# Side-chain chemistry at an antibody interface with HPr

The site considered here, on the phosphocarrier protein HPr from Bacillota, posed a problem of mixed charge. One helix presented lysines and arginines, another presented several carboxylates, and small nonpolar patches lay among and beside them. Covering such a surface takes water away from charged groups, a cost that a binder has to repay through suitable partners and a close fit.

The target sequence was: MKKVRITLNRDEGLHARAASLFVKKASRYLSDIKIVKENNEYEAKSILGIMSLGAIQGDQITLVASGEDEEDAIYELSSFLQKNV

The starting antibody Fv was: VH: QVQLVESGGGVVRPGRSLRLSCAASGFTISSYQMNWVRQAPGKGLEWVAYILGWASYSHYRDSVKGRFTISRDDSKNTLYLQMNSLRTEDTAVYYCARDPHRYSRRRSLKLIEPVWGLGTTVTVSS VL: DIVMTQSPLSLSVTPGEPASISCRSSQSLLDSDIGDPVDWYLQKPGHSPQLLIYLASRRASGVPDRFSGSGSGTEYTLKISRVEAEDVGVYYCMQDFLDSLTFGQGTKLEIK

Co-folded model of the target and the binder:
Amino acid sequence: MKKVRITLNRDEGLHARAASLFVKKASRYLSDIKIVKENNEYEAKSILGIMSLGAIQGDQITLVASGEDEEDAIYELSSFLQKNV
Amino acid sequence: QVQLVESGGGVVRPGRSLRLSCAASGFTISSYQMNWVRQAPGKGLEWVAYILGWASYSHYRDSVKGRFTISRDDSKNTLYLQMNSLRTEDTAVYYCARDPHRYSRRRSLKLIEPVWGLGTTVTVSS
Amino acid sequence: DIVMTQSPLSLSVTPGEPASISCRSSQSLLDSDIGDPVDWYLQKPGHSPQLLIYLASRRASGVPDRFSGSGSGTEYTLKISRVEAEDVGVYYCMQDFLDSLTFGQGTKLEIK
Repeated sequence: MKKVRITLNRDEGLHARAASLFVKKASRYLSDIKIVKENNEYEAKSILGIMSLGAIQGDQITLVASGEDEEDAIYELSSFLQKNV
Repeated sequence: QVQLVESGGGVVRPGRSLRLSCAASGFTISSYQMNWVRQAPGKGLEWVAYILGWASYSHYRDSVKGRFTISRDDSKNTLYLQMNSLRTEDTAVYYCARDPHRYSRRRSLKLIEPVWGLGTTVTVSS
Repeated sequence: DIVMTQSPLSLSVTPGEPASISCRSSQSLLDSDIGDPVDWYLQKPGHSPQLLIYLASRRASGVPDRFSGSGSGTEYTLKISRVEAEDVGVYYCMQDFLDSLTFGQGTKLEIK
């Protein structure tokens, strides 16, 4: 299991276009991937889950991946979030 | 042996419906992004839709959005394309294809080999 | 949608000579450290497409060393170092950067 804490820096947050692209990237990994915000878990491969997250600029979230490709998943998805959210 | 076999094509009049099937063997369809790609007679390749692995998220080219629905049945290991309100412009060979990509910088992870079916022909004419 | 423009659309090559096909995107496809999301396909006459190159520059399994891909951002190139008779068919570039996939128009390769 690998975790990383991320502070969202962009003013759009994780919704609409960014959410669909994030879900598409997450779905290409075998690992179980979750986002934790305020003690709630959200499925990273679910567009409904990610849209329900309500993550906006300044929020802290934790990206969690568990599986054989967990390190690659964390690296690529955290890079995506830092660049686009 | 990894294989995709499309079926359900045929000749129909405009405004009618068809359902295409793509039976997968040698791998678990729900673990991969799956695509429908079409090719009109004498024309190039055109992506139609995809459905993501492990997720219910799907996306469509604009010209079929609202008319076509991609889905899968995990118990039958089969991908579907429900095509409603068919138009003459939808005439093509329809291929199903497994997305081959694993986005990874680790070289020890196995790359998935691409798999395409042989296609099924849809003809929409009066 | 992102437009992929191939050049040339038709190419006639003497066996043993090199060939080069370019593909230009209407916007930057820079994505991640692992590569740009551009694939190259060959469709031989009467066959389904086969993947040659993925992530702009990586050869698919079983693809001969004479095929190579390069480029980044908006410009991508497929090269064949020595064309063989079995290389005839139509070559397509394809982008998978956003949530829609698009193919180039195709480049028909023939033997002189």

Binder residues carry the prefix HC (heavy chain) or LC (light chain), and residues without a prefix belong to HPr. Numbering is sequential along each chain and follows no antibody convention. All structures and outcomes were computed, and none rests on a binding measurement.

In the starting model, the HC CDR-H2 loop covered target S20, V23, K24, K45 and I47, while CDR-H3 ran from R28 to the acidic E71 and D72. Carboxylates met the basic helix: HC D99 paired with R28, LC D31 with K25, and LC D96 with K24 and R28. Each mutant was made from, and compared with, the best design up to that point, called the baseline.

## 1. L to R at HC position 109

Carrying L to R at HC position 109, the binder was predicted to be essentially unchanged in binding relative to the baseline. The CDR-H3 leucine had only grazed target E68, D69 and D72. Arginine complemented that patch in charge but formed no lasting contact, suggesting that mere proximity to acids was insufficient. The edit was not kept.

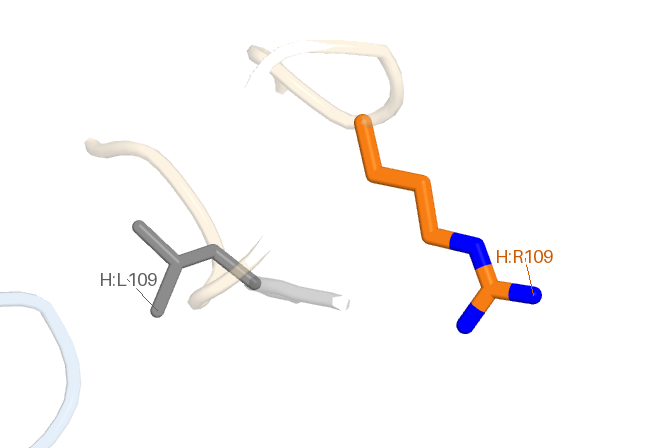
L to R at HC position 109, with the old binder laid onto the new pose, the old side chain gray and the new one orange; target residues, blue in close-ups, are too distant to be drawn here. In every panel, a dashed line is a polar contact in that particular model; only those that persist from model to model count as bonds in the text.

## 2. R to S at HC position 105

For predicted binding, R to S at HC position 105 was inconsequential. The CDR-H3 arginine had rested against target Y75, whereas the serine made a backbone hydrogen bond with D72. One modest interaction may have replaced another, and the starting design remained the baseline.

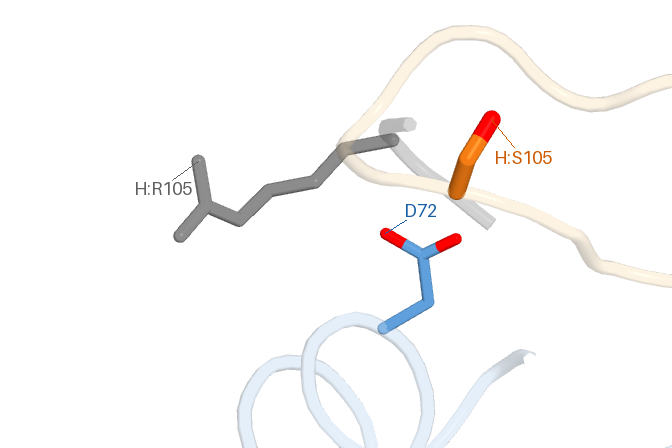
R to S at HC position 105 beside target D72, with the old binder laid onto the new pose.

## 3. A to R at HC position 55

The edit was A to R at HC position 55, and the modelled hold on the target became tighter. Alanine in this part of CDR-H2 had scarcely reached target K45, while arginine lay against both K45 and S46. Elsewhere, LC L98 gained contact with R17, and HC Y103 lost its packing against R28.

An arginine beside a lysine might be expected to repel it, but both have long, flexible stems that can touch while their charges point apart. The added reach plausibly explained the gain. This mutant became the baseline.

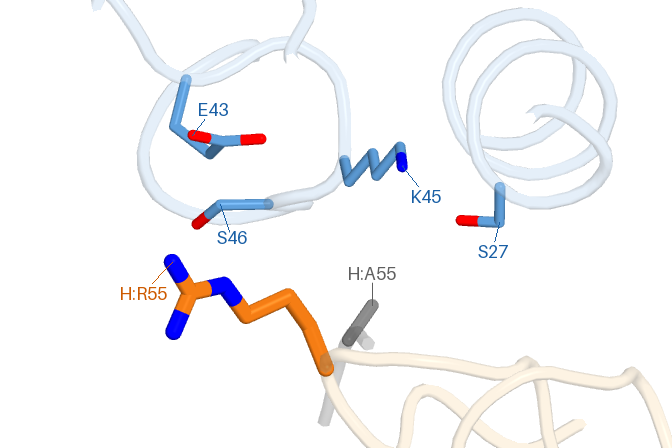
A to R at HC position 55, with target S27, E43, K45 and S46.

## 4. H to D at HC position 101

With H to D at HC position 101, the predicted association deteriorated sharply. In the baseline, this CDR-H3 histidine lay against target R28 and hydrogen-bonded to it. The mutant could not be placed reliably, so its contacts were unknown. Although aspartate can pair with arginine, R28 already had HC D99 and LC D96 as partners, and another carboxylate may have crowded like charges while removing the ring's contact surface. The histidine was retained.

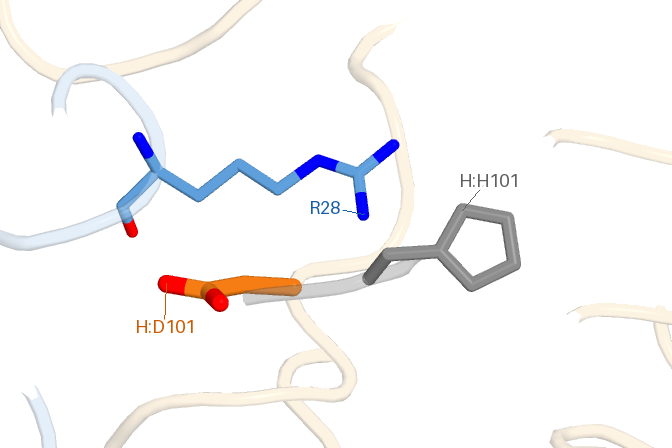
H to D at HC position 101, with target R28.

## 5. R to S at HC position 105

Introducing R to S at HC position 105, now alongside HC R55, gave no appreciable shift in computed binding. The arginine had no persistent target contact in this baseline, and the serine only brushed D72. A salt bridge appeared between HC R55 and target E43 without any evident net benefit. The baseline stayed as it was.

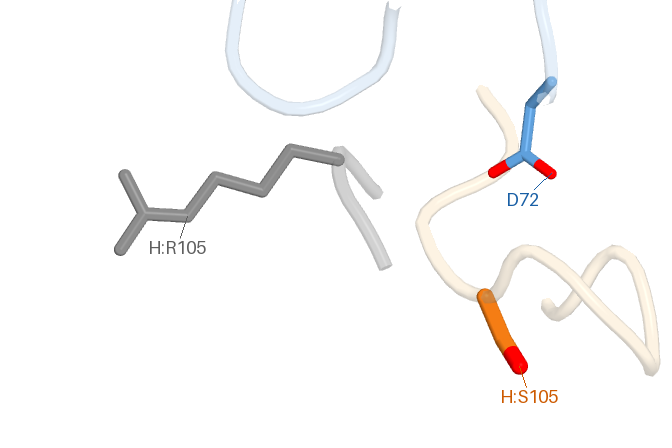
R to S at HC position 105 near target D72, with the old binder superimposed on the new pose.

## 6. W to S at HC position 54

Carrying W to S at HC position 54, the binder was impaired in predicted binding relative to the baseline. The CDR-H2 tryptophan had spanned target S27, L30 and K45 and donated a hydrogen bond to the S27 backbone. Serine reached only K45, touching it and bonding to its backbone. HC S56 gained a hydrogen bond to the I47 backbone, while LC L98 lost contact with R17. The new polar bonds apparently could not replace the broad indole surface, and the edit was dropped.

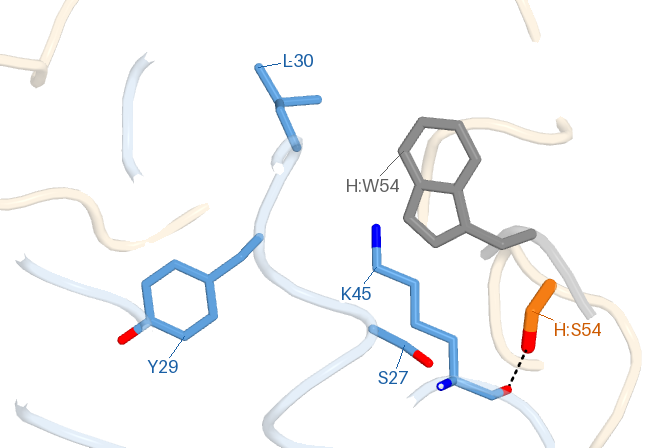
W to S at HC position 54, with target S27, Y29, L30 and K45.

## 7. D to S at LC position 96

For modelled binding, D to S at LC position 96 was very harmful. This CDR-L3 aspartate had formed salt bridges with target K24 and R28, a helical turn apart, and no dependable arrangement of the complex emerged without it. A neutral hydroxyl probably left those positive charges poorly compensated. The aspartate stayed.

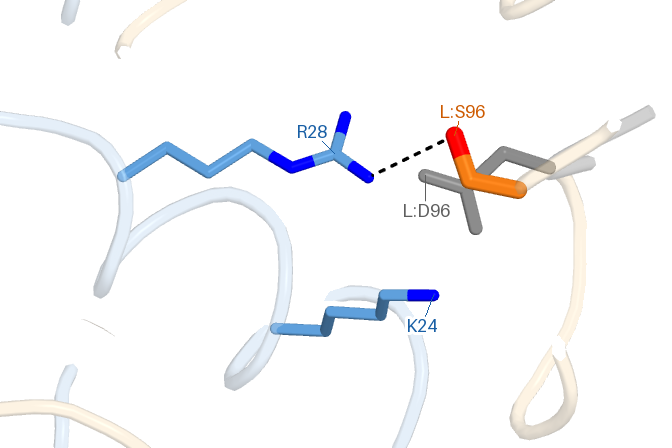
D to S at LC position 96, with target K24 and R28.

## 8. L to H at HC position 52

The edit was L to H at HC position 52, and the predicted hold became much looser. The CDR-H2 leucine had fitted against target V23, K24 and S27, whereas the mutant's position on HPr was uncertain. A flat, polar imidazole was presumably a poor match for a patch formed partly by valine and the hydrocarbon stem of lysine. The edit was discarded.

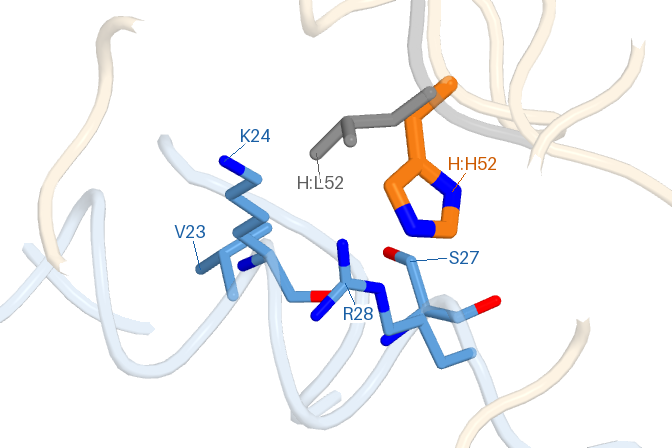
L to H at HC position 52, with the mutant laid onto the earlier design's pose beside target V23, K24, S27 and R28.

## 9. Y to A at HC position 50

With Y to A at HC position 50, the computed association weakened greatly. The CDR-H2 tyrosine had lain against target K24, and the alanine mutant yielded no trustworthy model of the complex. Aromatic rings suit both the stem and the charge of lysine, so trimming this one to a methyl group probably left K24 unsupported. The baseline was unchanged.

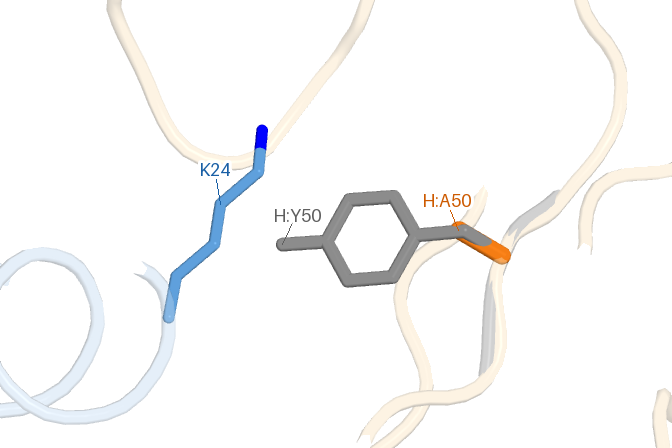
Y to A at HC position 50, with the mutant laid onto the earlier design's pose beside target K24.

## 10. R to F at HC position 107

Introducing R to F at HC position 107 brought a decline in predicted binding. The CDR-H3 arginine had made only glancing contact with target D72, and phenylalanine found no stable partner. Meanwhile, HC R102 lost its hydrogen bond to the R28 backbone and its contact with L30, and its positive charge came close to that of R28. The cost may therefore have been indirect, arising from a rearranged loop. The edit was not carried forward.

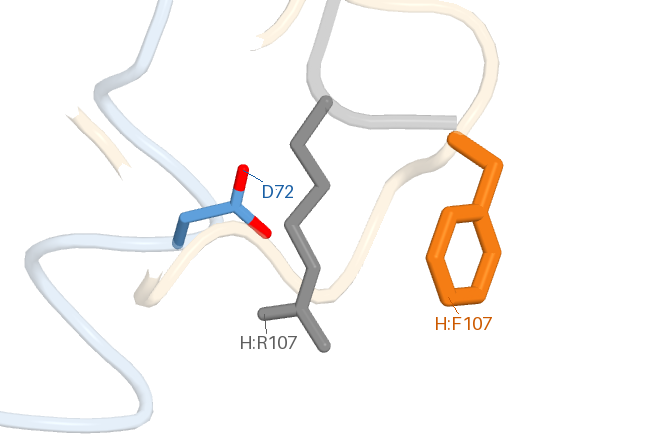
R to F at HC position 107, with target D72.

## 11. D to S at LC position 99

Carrying D to S at LC position 99, the binder was predicted to be severely impaired relative to the baseline. This CDR-L3 aspartate had merely skimmed target S20 and L21, yet the mutant could not be positioned with confidence. The contacts did not explain so large an effect, although a role in loop shape or in longer-range attraction to the basic helix was possible. The aspartate was kept.

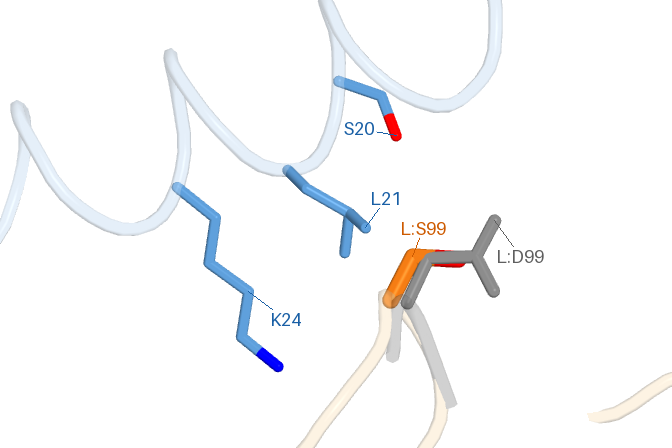
D to S at LC position 99, with the mutant laid onto the earlier design's pose beside target S20, L21 and K24.

## 12. Y to W at HC position 50

For predicted binding, Y to W at HC position 50 was beneficial. Tryptophan lay against target K24, as tyrosine had. HC Y57 gained a hydrogen bond to S20 and HC R55 a salt bridge with E43, while LC L98 lost contact with R17. Taken with the alanine mutant, this suggested that the position rewarded a broad aromatic face over the lysine, though the neighbouring adjustments may have contributed. The new baseline carried HC W50 and HC R55.

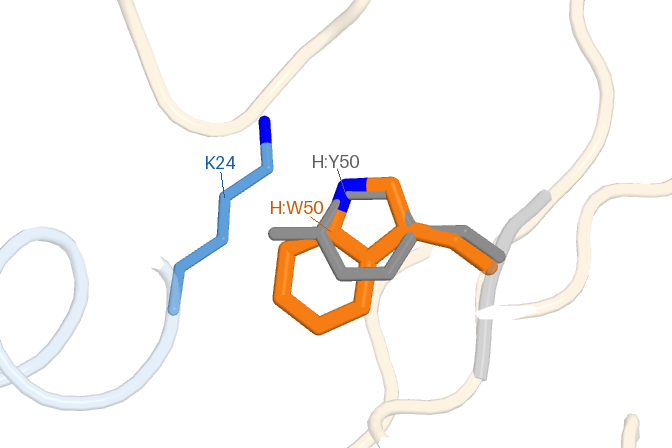
Y to W at HC position 50, with target K24.

## 13. L to H at HC position 52

The edit was L to H at HC position 52, this time beside HC W50, and the modelled hold became far looser. Leucine had still covered target V23, K24 and S27, and histidine again left the complex without a reliable structure. The apparent mismatch thus persisted with either aromatic neighbour, and leucine was retained.

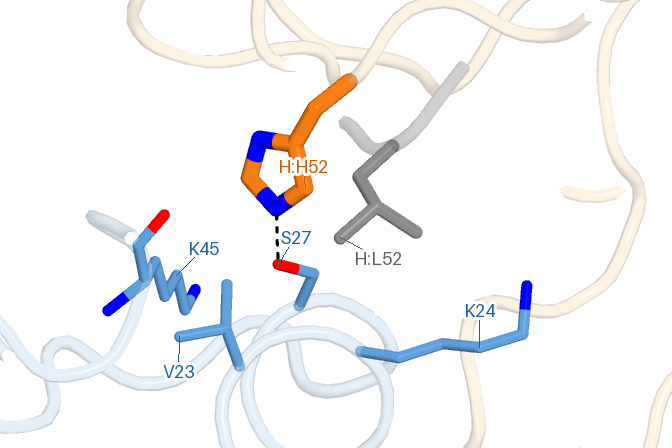
L to H at HC position 52, with target V23, K24, S27 and K45.

## 14. L to I at HC position 52

With L to I at HC position 52, the predicted association deteriorated steeply. Isoleucine touched target S27 and R28, giving up leucine's contacts with V23 and K24. Nearby, HC W54 lost its hydrogen bond to the S27 backbone and its packing against S27 and L30, and LC D31 approached the like charge of E76. New contacts from HC Q33 to R28 and from HC Y57 to V23 did not compensate.

Isoleucine matches leucine in size and nonpolar character but branches closer to the backbone. Together with the histidine mutants, this implied that the site required leucine's particular shape. The edit was rejected.

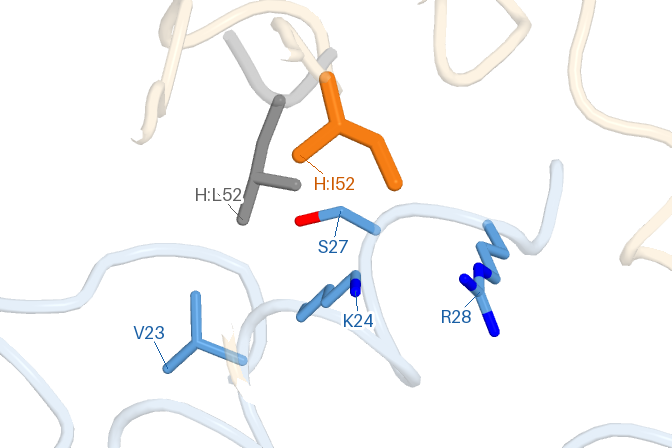
L to I at HC position 52, with target V23, K24, S27 and R28.

## 15. R to M at HC position 105

Introducing R to M at HC position 105 produced no clear shift in computed binding. Arginine's contact with target Y75 gave way to a backbone hydrogen bond with D72, and LC D31 moved near E76. Since arginine, serine and methionine fared alike, this side chain appeared to contribute little. The baseline stood.

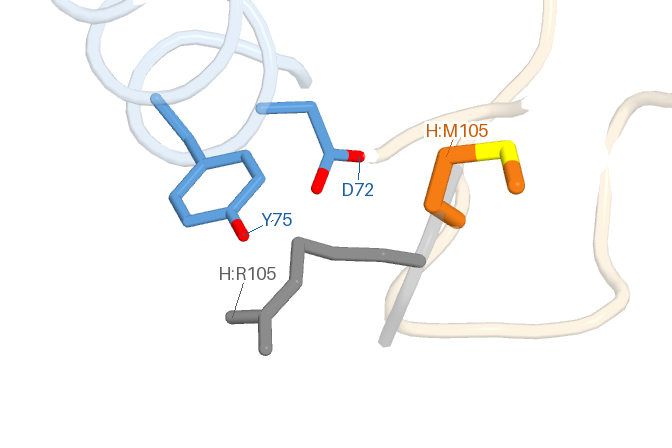
R to M at HC position 105, with target D72 and Y75.

## 16. L to D at LC position 98

Carrying L to D at LC position 98, the binder was improved in predicted binding over the baseline. The CDR-L3 leucine had made a backbone hydrogen bond with target K24, whereas aspartate formed a salt bridge with R17, a residue that leucine had touched in some earlier models. In CDR-L1, LC D31 gained a backbone hydrogen bond with N84, and LC D33 exchanged its hydrogen bond to Y75 for packing and a backbone hydrogen bond at S79. Pairing another charge on the basic helix was a likely source of the gain, perhaps aided by these shifts. This mutant became the baseline.

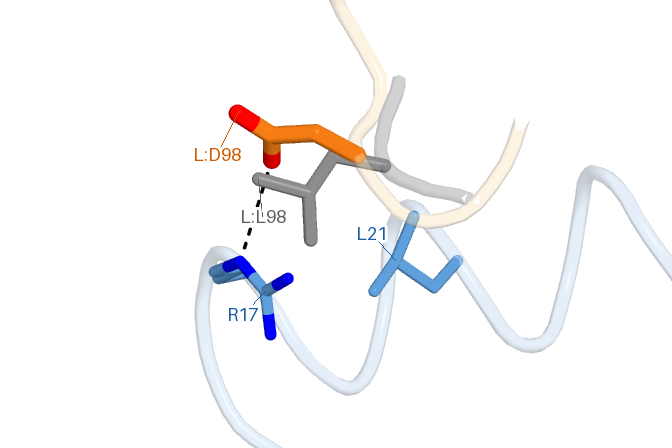
L to D at LC position 98, with target R17 and L21.

## 17. D to F at LC position 31

For modelled binding, D to F at LC position 31 was strongly detrimental. The CDR-L1 aspartate had formed a salt bridge with target K25, despite lying near the acidic E76. Phenylalanine kept the backbone hydrogen bond with N84 and settled against L21, K25 and F80. HC Y103 gained contact with Y29, and HC L109 with D72 and Y75. However, HC L52 no longer touched V23, HC W54 lost its packing against S27, and HC Y57 lost its hydrogen bond to S20. The added nonpolar contact apparently could not offset the missing charge pair and the disturbance of CDR-H2. The edit was not kept.

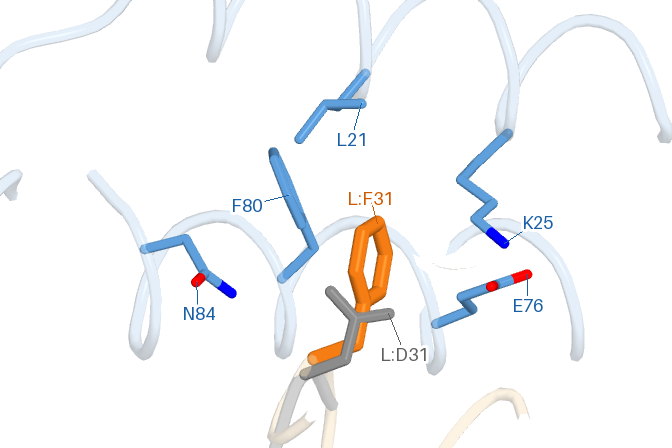
D to F at LC position 31, with target L21, K25, E76, F80 and N84.

## What the predictions favored

The best design combined A to R at HC position 55, Y to W at HC position 50 and L to D at LC position 98. It was predicted to bind far better than the starting design, and its interface was modelled with confidence.

Its sequence was: VH: QVQLVESGGGVVRPGRSLRLSCAASGFTISSYQMNWVRQAPGKGLEWVAWILGWRSYSHYRDSVKGRFTISRDDSKNTLYLQMNSLRTEDTAVYYCARDPHRYSRRRSLKLIEPVWGLGTTVTVSS VL: DIVMTQSPLSLSVTPGEPASISCRSSQSLLDSDIGDPVDWYLQKPGHSPQLLIYLASRRASGVPDRFSGSGSGTEYTLKISRVEAEDVGVYYCMQDFDDSLTFGQGTKLEIK

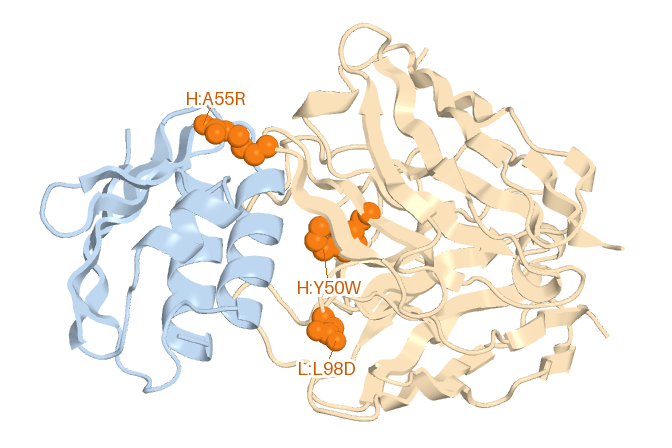
The whole final complex, with HPr pale blue, the binder pale orange and the side chains that differ from the start as orange spheres.

The predictions favored carboxylates placed along the target's basic helix: LC D98 at R17, LC D96 at K24 and R28, LC D31 at K25, and HC D99 at R28. Beside them, they favored closely fitted packing, with a large aromatic at HC position 50, leucine at HC position 52, tryptophan at HC position 54, a long arginine at HC position 55, and histidine against R28 at HC position 101. On the acidic helix, HC S104 bonded to D72 and HC R106 paired with E71, although these residues, like HC D99, were never varied. HC positions 105 and 109 tolerated the replacements tried.

The predictions disfavored shrinking the CDR-H2 aromatics, altering the shape of HC L52, adding an acid at HC position 101, and trading a paired carboxylate for a hydroxyl or a nonpolar ring. They also favored keeping LC D99 and HC R107, whose sparse contacts with the target gave little sign of the cost of replacing them.